The target is biphenyl-2,3-diol 1,2-dioxygenase from Paraburkholderia xenovorans.

Target sequence: SIRSLGYMGFAVSDVAAWRSFLTQKLGLMEAGTTDNGDLFRIDSRAWRIAVQQGEVDDLAFAGYEVADAAGLAQMADKLKQAGIAVTTGDASLARRRGVTGLITFADPFGLPLEIYYGASEVFEKPFLPGAAVSGFLTGEQGLGHFVRCVPDSDKALAFYTDVLGFQLSDVIDMKMGPDVTVPAYFLHCNERHHTLAIAAFPLPKRIHHFMLEVASLDDVGFAFDRVDADGLITSTLGRHTNDHMVSFYASTPSGVEVEYGWSARTVDRSWVVVRHDSPSMWGHKSVRDKAAARNKA

Starting minibinder sequence: QKYPISESNYNIYLKILKYLIEEIEEAEEDDDDDDDDDDDLDEYQEQLDQFEEFMLQNYGEDVLEEMLKLARER

Predicted starting complex, target first:
Amino acid sequence: SIRSLGYMGFAVSDVAAWRSFLTQKLGLMEAGTTDNGDLFRIDSRAWRIAVQQGEVDDLAFAGYEVADAAGLAQMADKLKQAGIAVTTGDASLARRRGVTGLITFADPFGLPLEIYYGASEVFEKPFLPGAAVSGFLTGEQGLGHFVRCVPDSDKALAFYTDVLGFQLSDVIDMKMGPDVTVPAYFLHCNERHHTLAIAAFPLPKRIHHFMLEVASLDDVGFAFDRVDADGLITSTLGRHTNDHMVSFYASTPSGVEVEYGWSARTVDRSWVVVRHDSPSMWGHKSVRDKAAARNKA
Amino acid sequence: QKYPISESNYNIYLKILKYLIEEIEEAEEDDDDDDDDDDDLDEYQEQLDQFEEFMLQNYGEDVLEEMLKLARER
């Protein structure tokens, strides 16, 4: 079964801006440039985020980890039984991803996904953050999460739960106007409260945001100051109702957002699925001065 | 049209679209306050632009045109 979100790749129009943003604002470590793109680390893995030149300015692919070749074969069989076209990654792709083996496919709405085993670790080159960050919370919880924008949340939910084996953590009814809500479904595959969320947000990107979790509140505060200095804050510091994470949101150079947070609670066997009517206990106020963000930077 | 749209989602999106159009119209009616950098109008217009692009990508021009017509009806 899927154990975690292992990596993400972005195709972006301004690779240099992404490199600067990921390192100088968020504290990721550069891991070199290869035929897999500009690579970035948050832990001992050889890479977690790849940034490739491309016109889409969006998530280009995401990789989910399984334990071994048998796990990969089992997932390939489940996908095929569900009618999903599955490609076995060739040696060239496995080398580019730094994994022992992988398959590729797409979710029901065209997001390229990969499932792999045998990711590379880099023990001879310790993780050294690019800015003042004490550490990222990864390990068994994986890289973090992303929020998938889809035109049909019921179809997407069925795919990620019934075929990929994610489990529901909770639902938030997101207010989108005075008398209208859109449900957001939060899903886990390990103790991280959610590795994925799904919502039918009417946005023209594959994802609303991705999230990185850091080791201390001060890490969040220092990053907030670095991001705010360039006018890139999109939502103020706040605490979410469902996972209790304290976080802010910022715009990446591609307009997709990043959530940078601390202190999310985990899920366990006693977890009860509930429905929340608000995403935040406090904070997370929208910062509306988007046109002036260019002038502030 | 790329994907079918459920009646529930259609109705949700129509309500969102009507809300955005109303907020834009109200912001334009607040005269020449010159809060261009304070951006309620700019924010709603950006959300509307994003909504339209989303609809074109996923449902096509005919669905979007129908919804815009319905959202502007009083």
């Amino acid at each position: 079964s899927i154990r975690s979100l292992g990596y993400m790749g972005f195709a972006v129009s301004d690779v240099a801006a992404w490199r600067s943003f990921l390192t100088q604002k968020l504290g990721l470590m550069e891991a070199g440039t290869t035929d897999n793109g500009d690579l970035f680390r948050i832990d001992s893995r050889a890479w977690r985020i790849a940034v490739q030149q491309g016109e889409v300015d969006d998530l280009a692919f995401a990789g989910y980890e399984v334990a071994d070749a048998a796990g990969l074969a089992q997932m390939a069989d489940k996908l095929k039984q569900a009618g999903i076209a599955v490609t076995t990654g060739d040696a060239s792709l496995a080398r580019r991803r730094g994994v022992t083996g992988l398959i590729t496919f797409a979710d029901p709405f065209g997001l390229p996904l990969e499932i792999y085993y045998g990711a590379s670790e880099v023990f001879e080159k310790p993780f050294l953050p690019g800015a003042a960050v004490s550490g990222f919370l990864t390990g068994e919880q994986g890289l973090g999460h992303f929020v998938r924008c889809v035109p049909d949340s019921d179809k997407a939910l069925a795919f990620y739960t019934d075929v990929l084996g994610f489990q529901l953590s909770d639902v938030i009814d997101m207010k989108m106007g005075p008398d209208v809500t859109v449900p957001a479904y939060f899903l886990h595959c390990n103790e991280r409260h959610h590795t994925l969320a799904i919502a039918a947000f009417p946005l023209p990107k594959r994802i609303h945001h991705f999230m990185l979790e850091v080791a201390s509140l001060d890490d969040v505060g220092f990053a907030f100051d670095r991001v705010d200095a360039d006018g890139l804050i999109t939502s103020t510091l706040g605490r979410h109702t469902n996972d209790h994470m304290v976080s802010f949101y910022a715009s990446t150079p591609s307009g997709v957002e990043v959530e940078y947070g601390w202190s999310a609670r985990t899920v366990d066997r006693s977890w009860v699925v509930v429905r929340h009517d608000s995403p935040s206990m406090w904070g997370h106020k929208s910062v509306r001065d988007k046109a002036a963000a260019r002038n502030k930077a | 049209q790329k994907y079918p749209i459920s009646e529930s989602n259609y109705n949700i999106y129509l309500k969102i679209l009507k809300y955005l159009i109303e907020e834009i119209e109200e912001a334009e009616e607040d005269d020449d306050d010159d809060d261009d950098d304070d951006d309620d109008l700019d924010e709603y217009q950006e959300q509307l632009d994003q909504f339209e692009e989303f609809m074109l990508q996923n449902y096509g021009e005919d669905v979007l045109e129908e919804m815009l017509k319905l959202a502007r009806e009083r």

All structures and effects on binding came from comparing computed models, and none was measured.

## Variant 1: Y13F+Q47R

The starting design served as the first template. Its Y13, in helix 1, hydrogen-bonded to the backbone of target A200 and rested on P202, while Q47, in helix 2, had no stable contact. With Y13F+Q47R in place, the target was predicted to be engaged better, and this variant became the template.

F13, lacking the hydroxyl, only grazed target P151, A200 and P202, and R47 grazed M176, D289 and R294. A salt bridge to target R288 shifted from binder D40 to E46, and binder N9 lost its hydrogen bond to the P151 backbone. These contacts did not readily explain the gain.

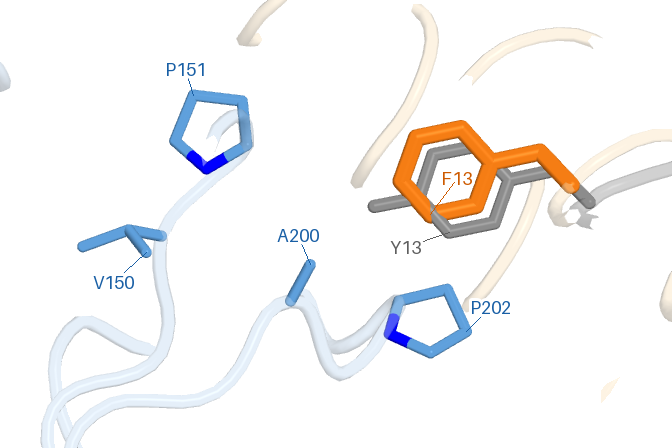
Y13F beside target V150, P151, A200 and P202, with the old side chain gray, the new one orange and target residues blue. Dashes in these pictures mark polar contacts in a single prediction; the description keeps to bonds found in a majority of the models.

## Variant 2: F13T+E43L+Y59H

Binder F13 lightly touched the target around P202. In helix 2, E43 lay against the like-charged target D289 and hydrogen-bonded to the K290 backbone, while Y59 packed against P151 and bonded to its backbone. Predicted binding worsened greatly.

T13 had no stable contact, L43 leaned on target R288, and H59 only brushed P151. Smaller side chains at 13 and 59 probably left the target's prolines less well covered, though no mutation was isolated.

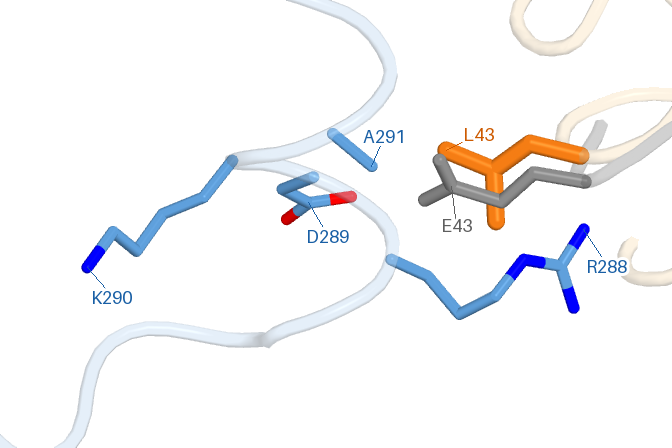
E43L with target R288, D289, K290 and A291.

## Variant 3: D40S+Q50V

In helix 2, D40 had no lasting contact, and Q50 lay against target L203 and P204. D40S+Q50V yielded a binder expected to grip far less firmly than the template.

S40 also stayed clear of the target, and V50 kept the same partners, so the contacts left the loss unexplained. Both new residues favor a helix less than glutamine does, but any effect on the fold was conjecture.

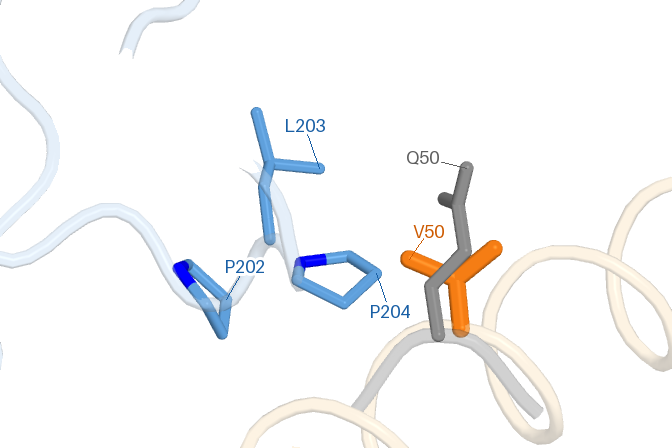
Q50V with target P202, L203 and P204.

## Variant 4: E43I+F54N

Binder E43 adjoined target D289 and K290, and F54, in helix 2, packed against P151, P202 and L203. Together these mutations gave a looser predicted binder.

I43 rested on target R288. N54 kept P202 and L203 and hydrogen-bonded to the L203 backbone, but no longer reached P151. A small amide was probably a poor substitute for a ring bridging two nonpolar target loops.

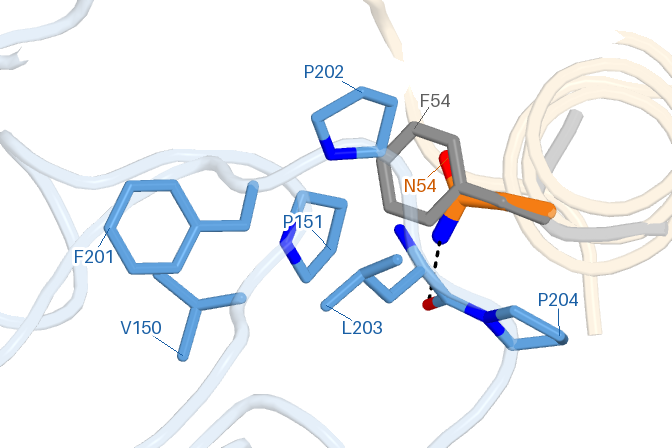
F54N with target V150, P151 and F201 through P204.

## Variant 5: E43K+F54Y

The template's E43 sat near the acidic target D289, and its F54 lay among P151, P202 and L203. Put simply, E43K+F54Y made the binder stick far less tightly in the prediction.

No reliable bound arrangement emerged, so new contacts could not be read. Tyrosine's hydroxyl may have been hard to accommodate in that nonpolar site, but the charge reversal at 43 could also have been responsible.

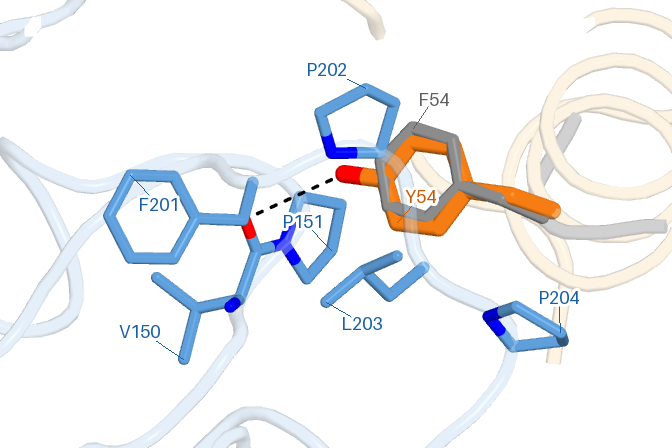
F54Y with target V150, P151 and F201 through P204.

## Variant 6: R47H+F51Y+F54Q

Along helix 2, R47 grazed target M176, D289 and R294, F51 rested on P202, and F54 spanned P151, P202 and L203. This variant was predicted to associate much less readily than the template.

Its placement on the target was too uncertain to interpret. Adding polar groups at both phenylalanine positions plausibly spoiled the nonpolar surface facing P202.

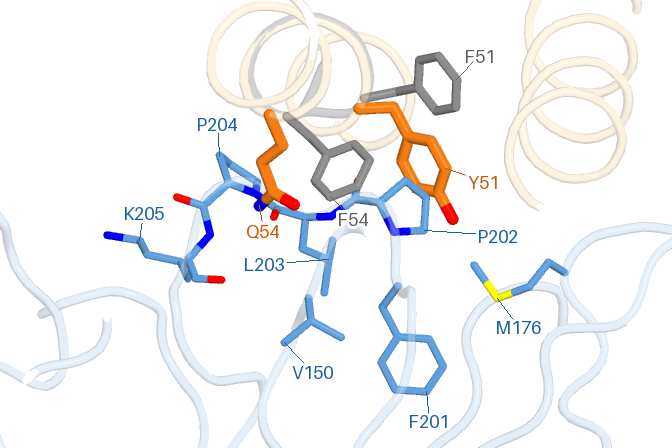
F54Q and F51Y, overlaid on the template's pose, with target V150, M176 and F201 through K205.

## Variant 7: K15E+E43D+E53R

K15, in helix 1, lay against target V180. In helix 2, E43 adjoined D289 and K290, and E53 lay against P204. With these mutations in place, the target was engaged about as well in the model, and the template was retained.

E15 and R53 kept their predecessors' partners despite the reversed charges, suggesting that these positions packed through their carbon chains. D43 only brushed target R288, and binder E46 lost its salt bridge to that residue at no evident net cost.

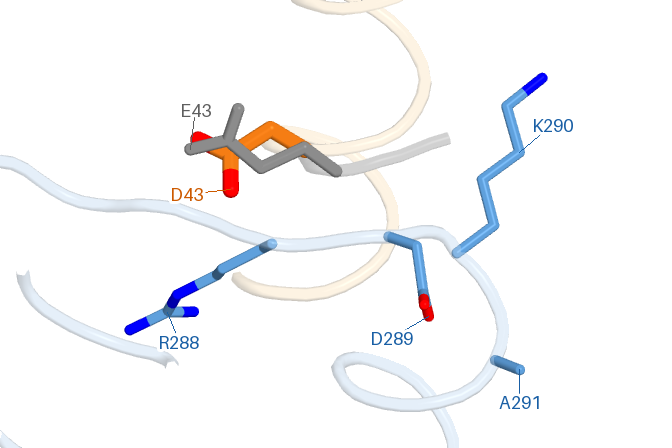
E43D with target R288, D289, K290 and A291.

## Variant 8: N9A+Q50L+Y59N

N9, in helix 1, lightly touched target P151 and D152. Binder Q50 lay on L203 and P204, and Y59 both packed on and hydrogen-bonded to P151. Computed binding fell sharply.

A9 still grazed P151 and L50 kept the same partners, but N59 had no stable contact. The E46 salt bridge to target R288 also disappeared. Losing the ring at 59 was a likely contributor, although the other mutations could not be cleared.

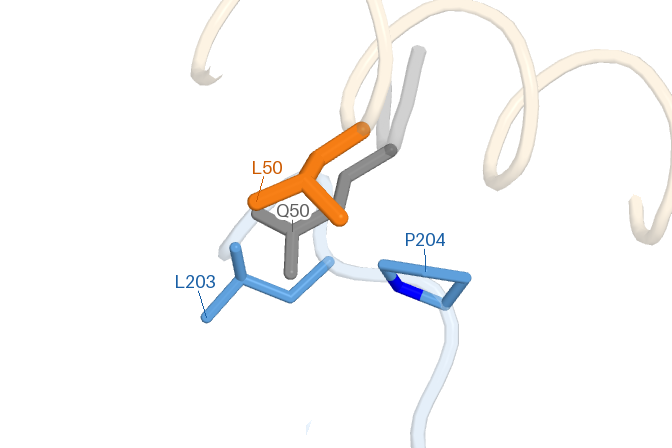
Q50L with target L203 and P204.

## Variant 9: E43D+E53I

Binder E43 contacted target D289 and K290, and E53 rested on P204. E43D+E53I yielded a binder predicted to grip about as firmly as the template, which stayed in place.

D43 made no lasting contact, so the glutamate's backbone hydrogen bond appeared dispensable, perhaps because charge repulsion was relieved along with it. I53 still packed on P204, again suggesting that charge mattered little there.

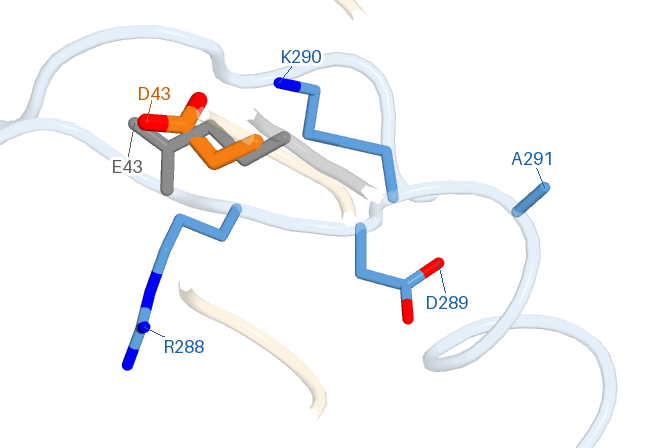
E43D with target R288, D289, K290 and A291.

## Variant 10: N9T+E53D+F54L

Binder N9 grazed target P151 and D152, E53 lay on P204, and F54 covered P151, P202 and L203. Applied to the template, these mutations produced a far looser binder by prediction.

The model could not place it dependably. Leucine kept position 54 nonpolar, so the ring's size and flat shape may have mattered too, but N9T and E53D confounded that reading.

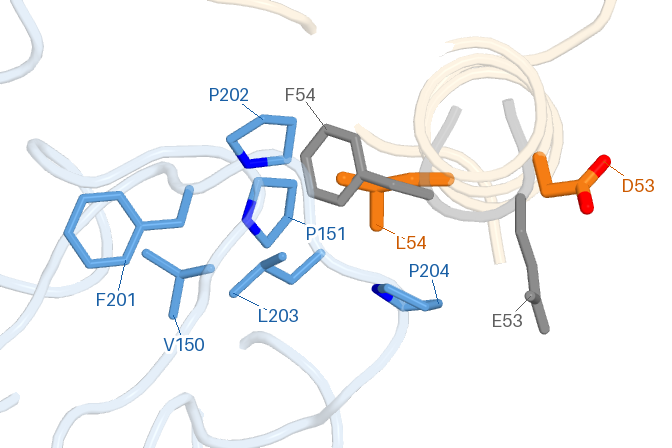
F54L and E53D with target V150, P151 and F201 through P204.

## Variant 11: E46M+K69R

E46, in helix 2, formed a salt bridge with target R288, while K69, in helix 3, had no stable target contact. The mutated binder was expected to stick much as before and was not carried forward.

M46 packed against R288, and R69 remained off the interface. Either nonpolar contact with the arginine made up for the salt bridge or, as variant 7 also suggested, the bridge contributed little.

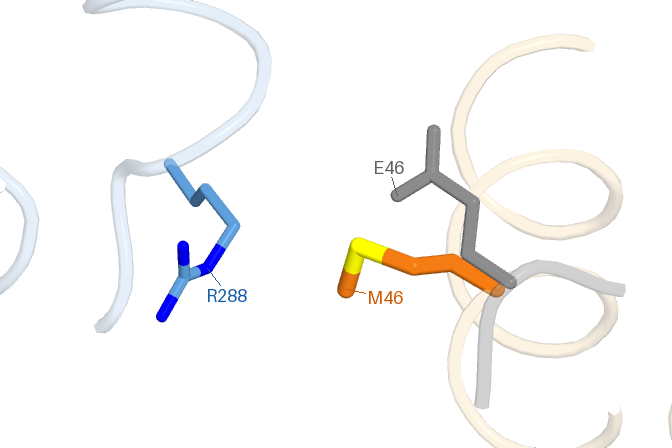
E46M with target R288.

## Variant 12: Y3D+N9D+Y59Q

Y3, in the binder's N-terminal loop, packed against target F109 and P151 and hydrogen-bonded to the F109 backbone. N9 grazed P151 and D152, and Y59 packed on and bonded to P151. The variant's modelled association was far weaker than the template's.

D3 formed a salt bridge with target K155. D9 hydrogen-bonded to S153 but sat near the like-charged D152, and Q59 had no lasting contact. The new polar bonds apparently could not replace the aromatic rings around P151, even with binder I5 and F13 now packing there.

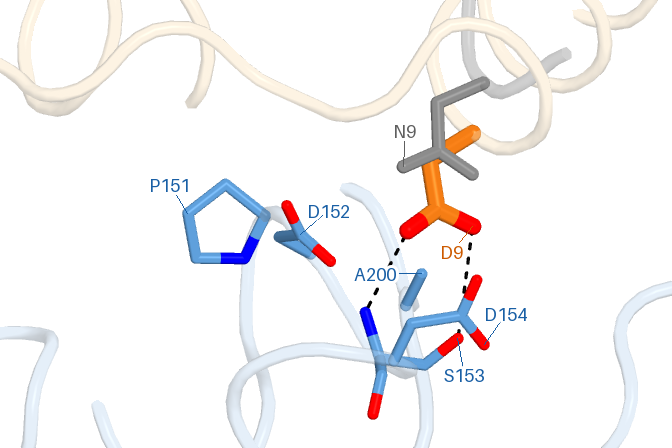
N9D with target P151, D152, S153, D154 and A200.

## Variant 13: F13Y+Q50M+E53D

Binder F13 lightly touched target P151, A200 and P202, Q50 lay on L203 and P204, and E53 lay on P204. With these mutations in place, predicted engagement of the target was worse.

Y13 recovered its hydrogen bond to the A200 backbone, and binder N9 its bond to P151, while E46 lost its salt bridge. M50 and D53 kept the same partners. The decline was consistent with a preference for phenylalanine at 13, but could equally have come from the changes facing P204.

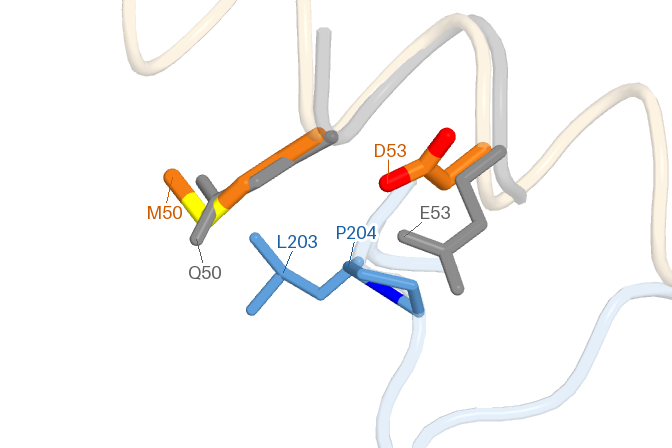
Q50M and E53D with target L203 and P204.

## Variant 14: I12M+D39I+Y59F

I12, in helix 1, only brushed target V180, T181 and V182. In helix 2, D39 had no stable contact, and Y59 packed on P151 and bonded to its backbone. Predicted binding improved, and this variant became the template.

M12 packed against target V182, I39 against D289, and binder F54 now reached V150. F59 lost the hydrogen bond but stayed on P151, which histidine, asparagine and glutamine had largely or wholly left. The six-carbon ring therefore seemed more important than the hydroxyl. Broader nonpolar packing probably explained the gain, though it could not be assigned to one mutation.

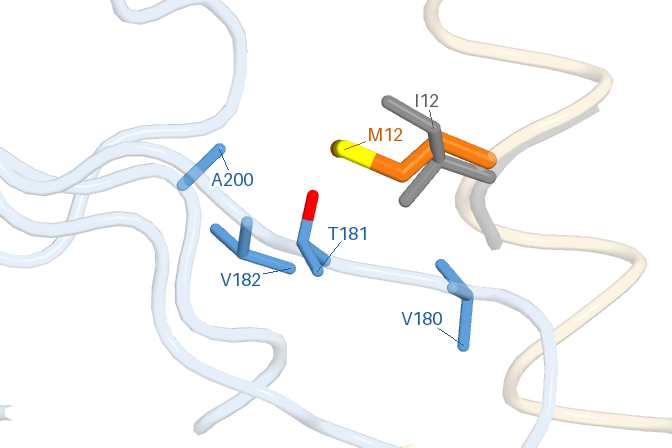
I12M with target V180, T181, V182 and A200.

## Variant 15: D38R+E43D

In helix 2 of the new template, D38 had no lasting contact and E43 remained near the like-charged target D289. D38R+E43D gave a binder with about the same computed grip, so the template was kept.

R38 found no partner, D43 grazed target R288, and binder I39 gained packing against R288. Shortening the acid at 43 again appeared to matter little.

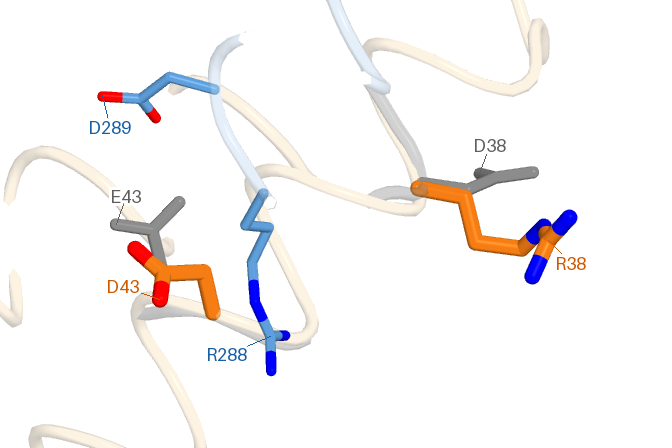
E43D and D38R with target R288 and D289.

## Variant 16: N9P+Y19I

In helix 1, N9 grazed target P151 and D152, and Y19 lay across M176, G177 and P178. These mutations yielded a much looser predicted binder and were not kept.

No trustworthy complex was obtained. Proline may have disturbed the helix, and isoleucine may have been unable to cover the target's glycine and proline as a flat ring could.

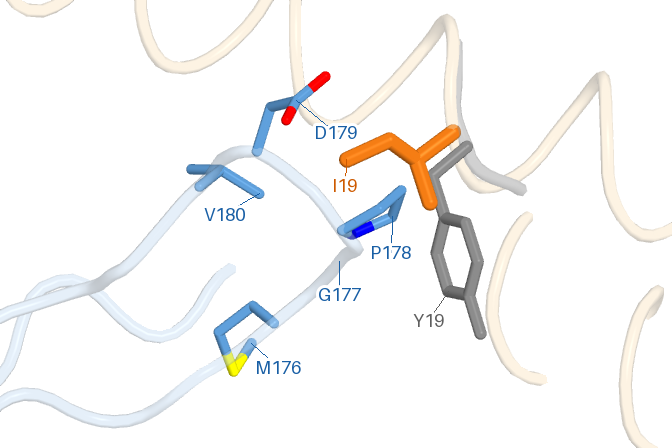
Y19I, overlaid on the template's pose, with target M176, G177, P178, D179 and V180.

## What the target wants

The best design was variant 14, carrying I12M+Y13F+D39I+Q47R+Y59F relative to the start. It was predicted to bind far better than the starting design, with a confidently modelled interface.

Final sequence: QKYPISESNYNMFLKILKYLIEEIEEAEEDDDDDDDDDIDLDEYQERLDQFEEFMLQNFGEDVLEEMLKLARER

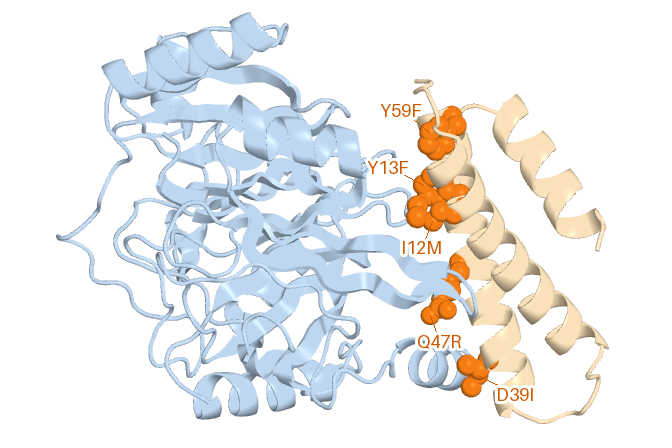
The final complex, with the target pale blue, the binder pale orange and side chains that differ from the start as orange spheres.

The predictions favored aromatic and nonpolar cover for the target's proline-rich loops. Binder F54 bridged target V150, P151, P202 and L203, and every variant replacing it fared worse. Y3 and F59 flanked P151, while F13 and F51 met P202. Along helix 1, M12, K15, I16 and Y19 covered the target stretch from M176 to V182, with a long nonpolar side chain favored at 12 and a ring at 19. In helix 2, Q50, E53 and Q57 lay against P204, and I39 against D289.

The models favored keeping binder N9 and Q50, since all variants altering them lost ground, though the contacts did not clearly show why. Glutamate or aspartate served at 43, whereas leucine, isoleucine and lysine appeared only in weaker variants. Charge seemed unimportant at 15, 38, 46 and 53, although aspartate at 53 accompanied only losses. Because mutations always came in groups, each of these preferences remained an inference. The clearest predicted lesson was to avoid trading the rings around target P151 and P202 for smaller or more polar side chains, even when those offered a new hydrogen bond or salt bridge.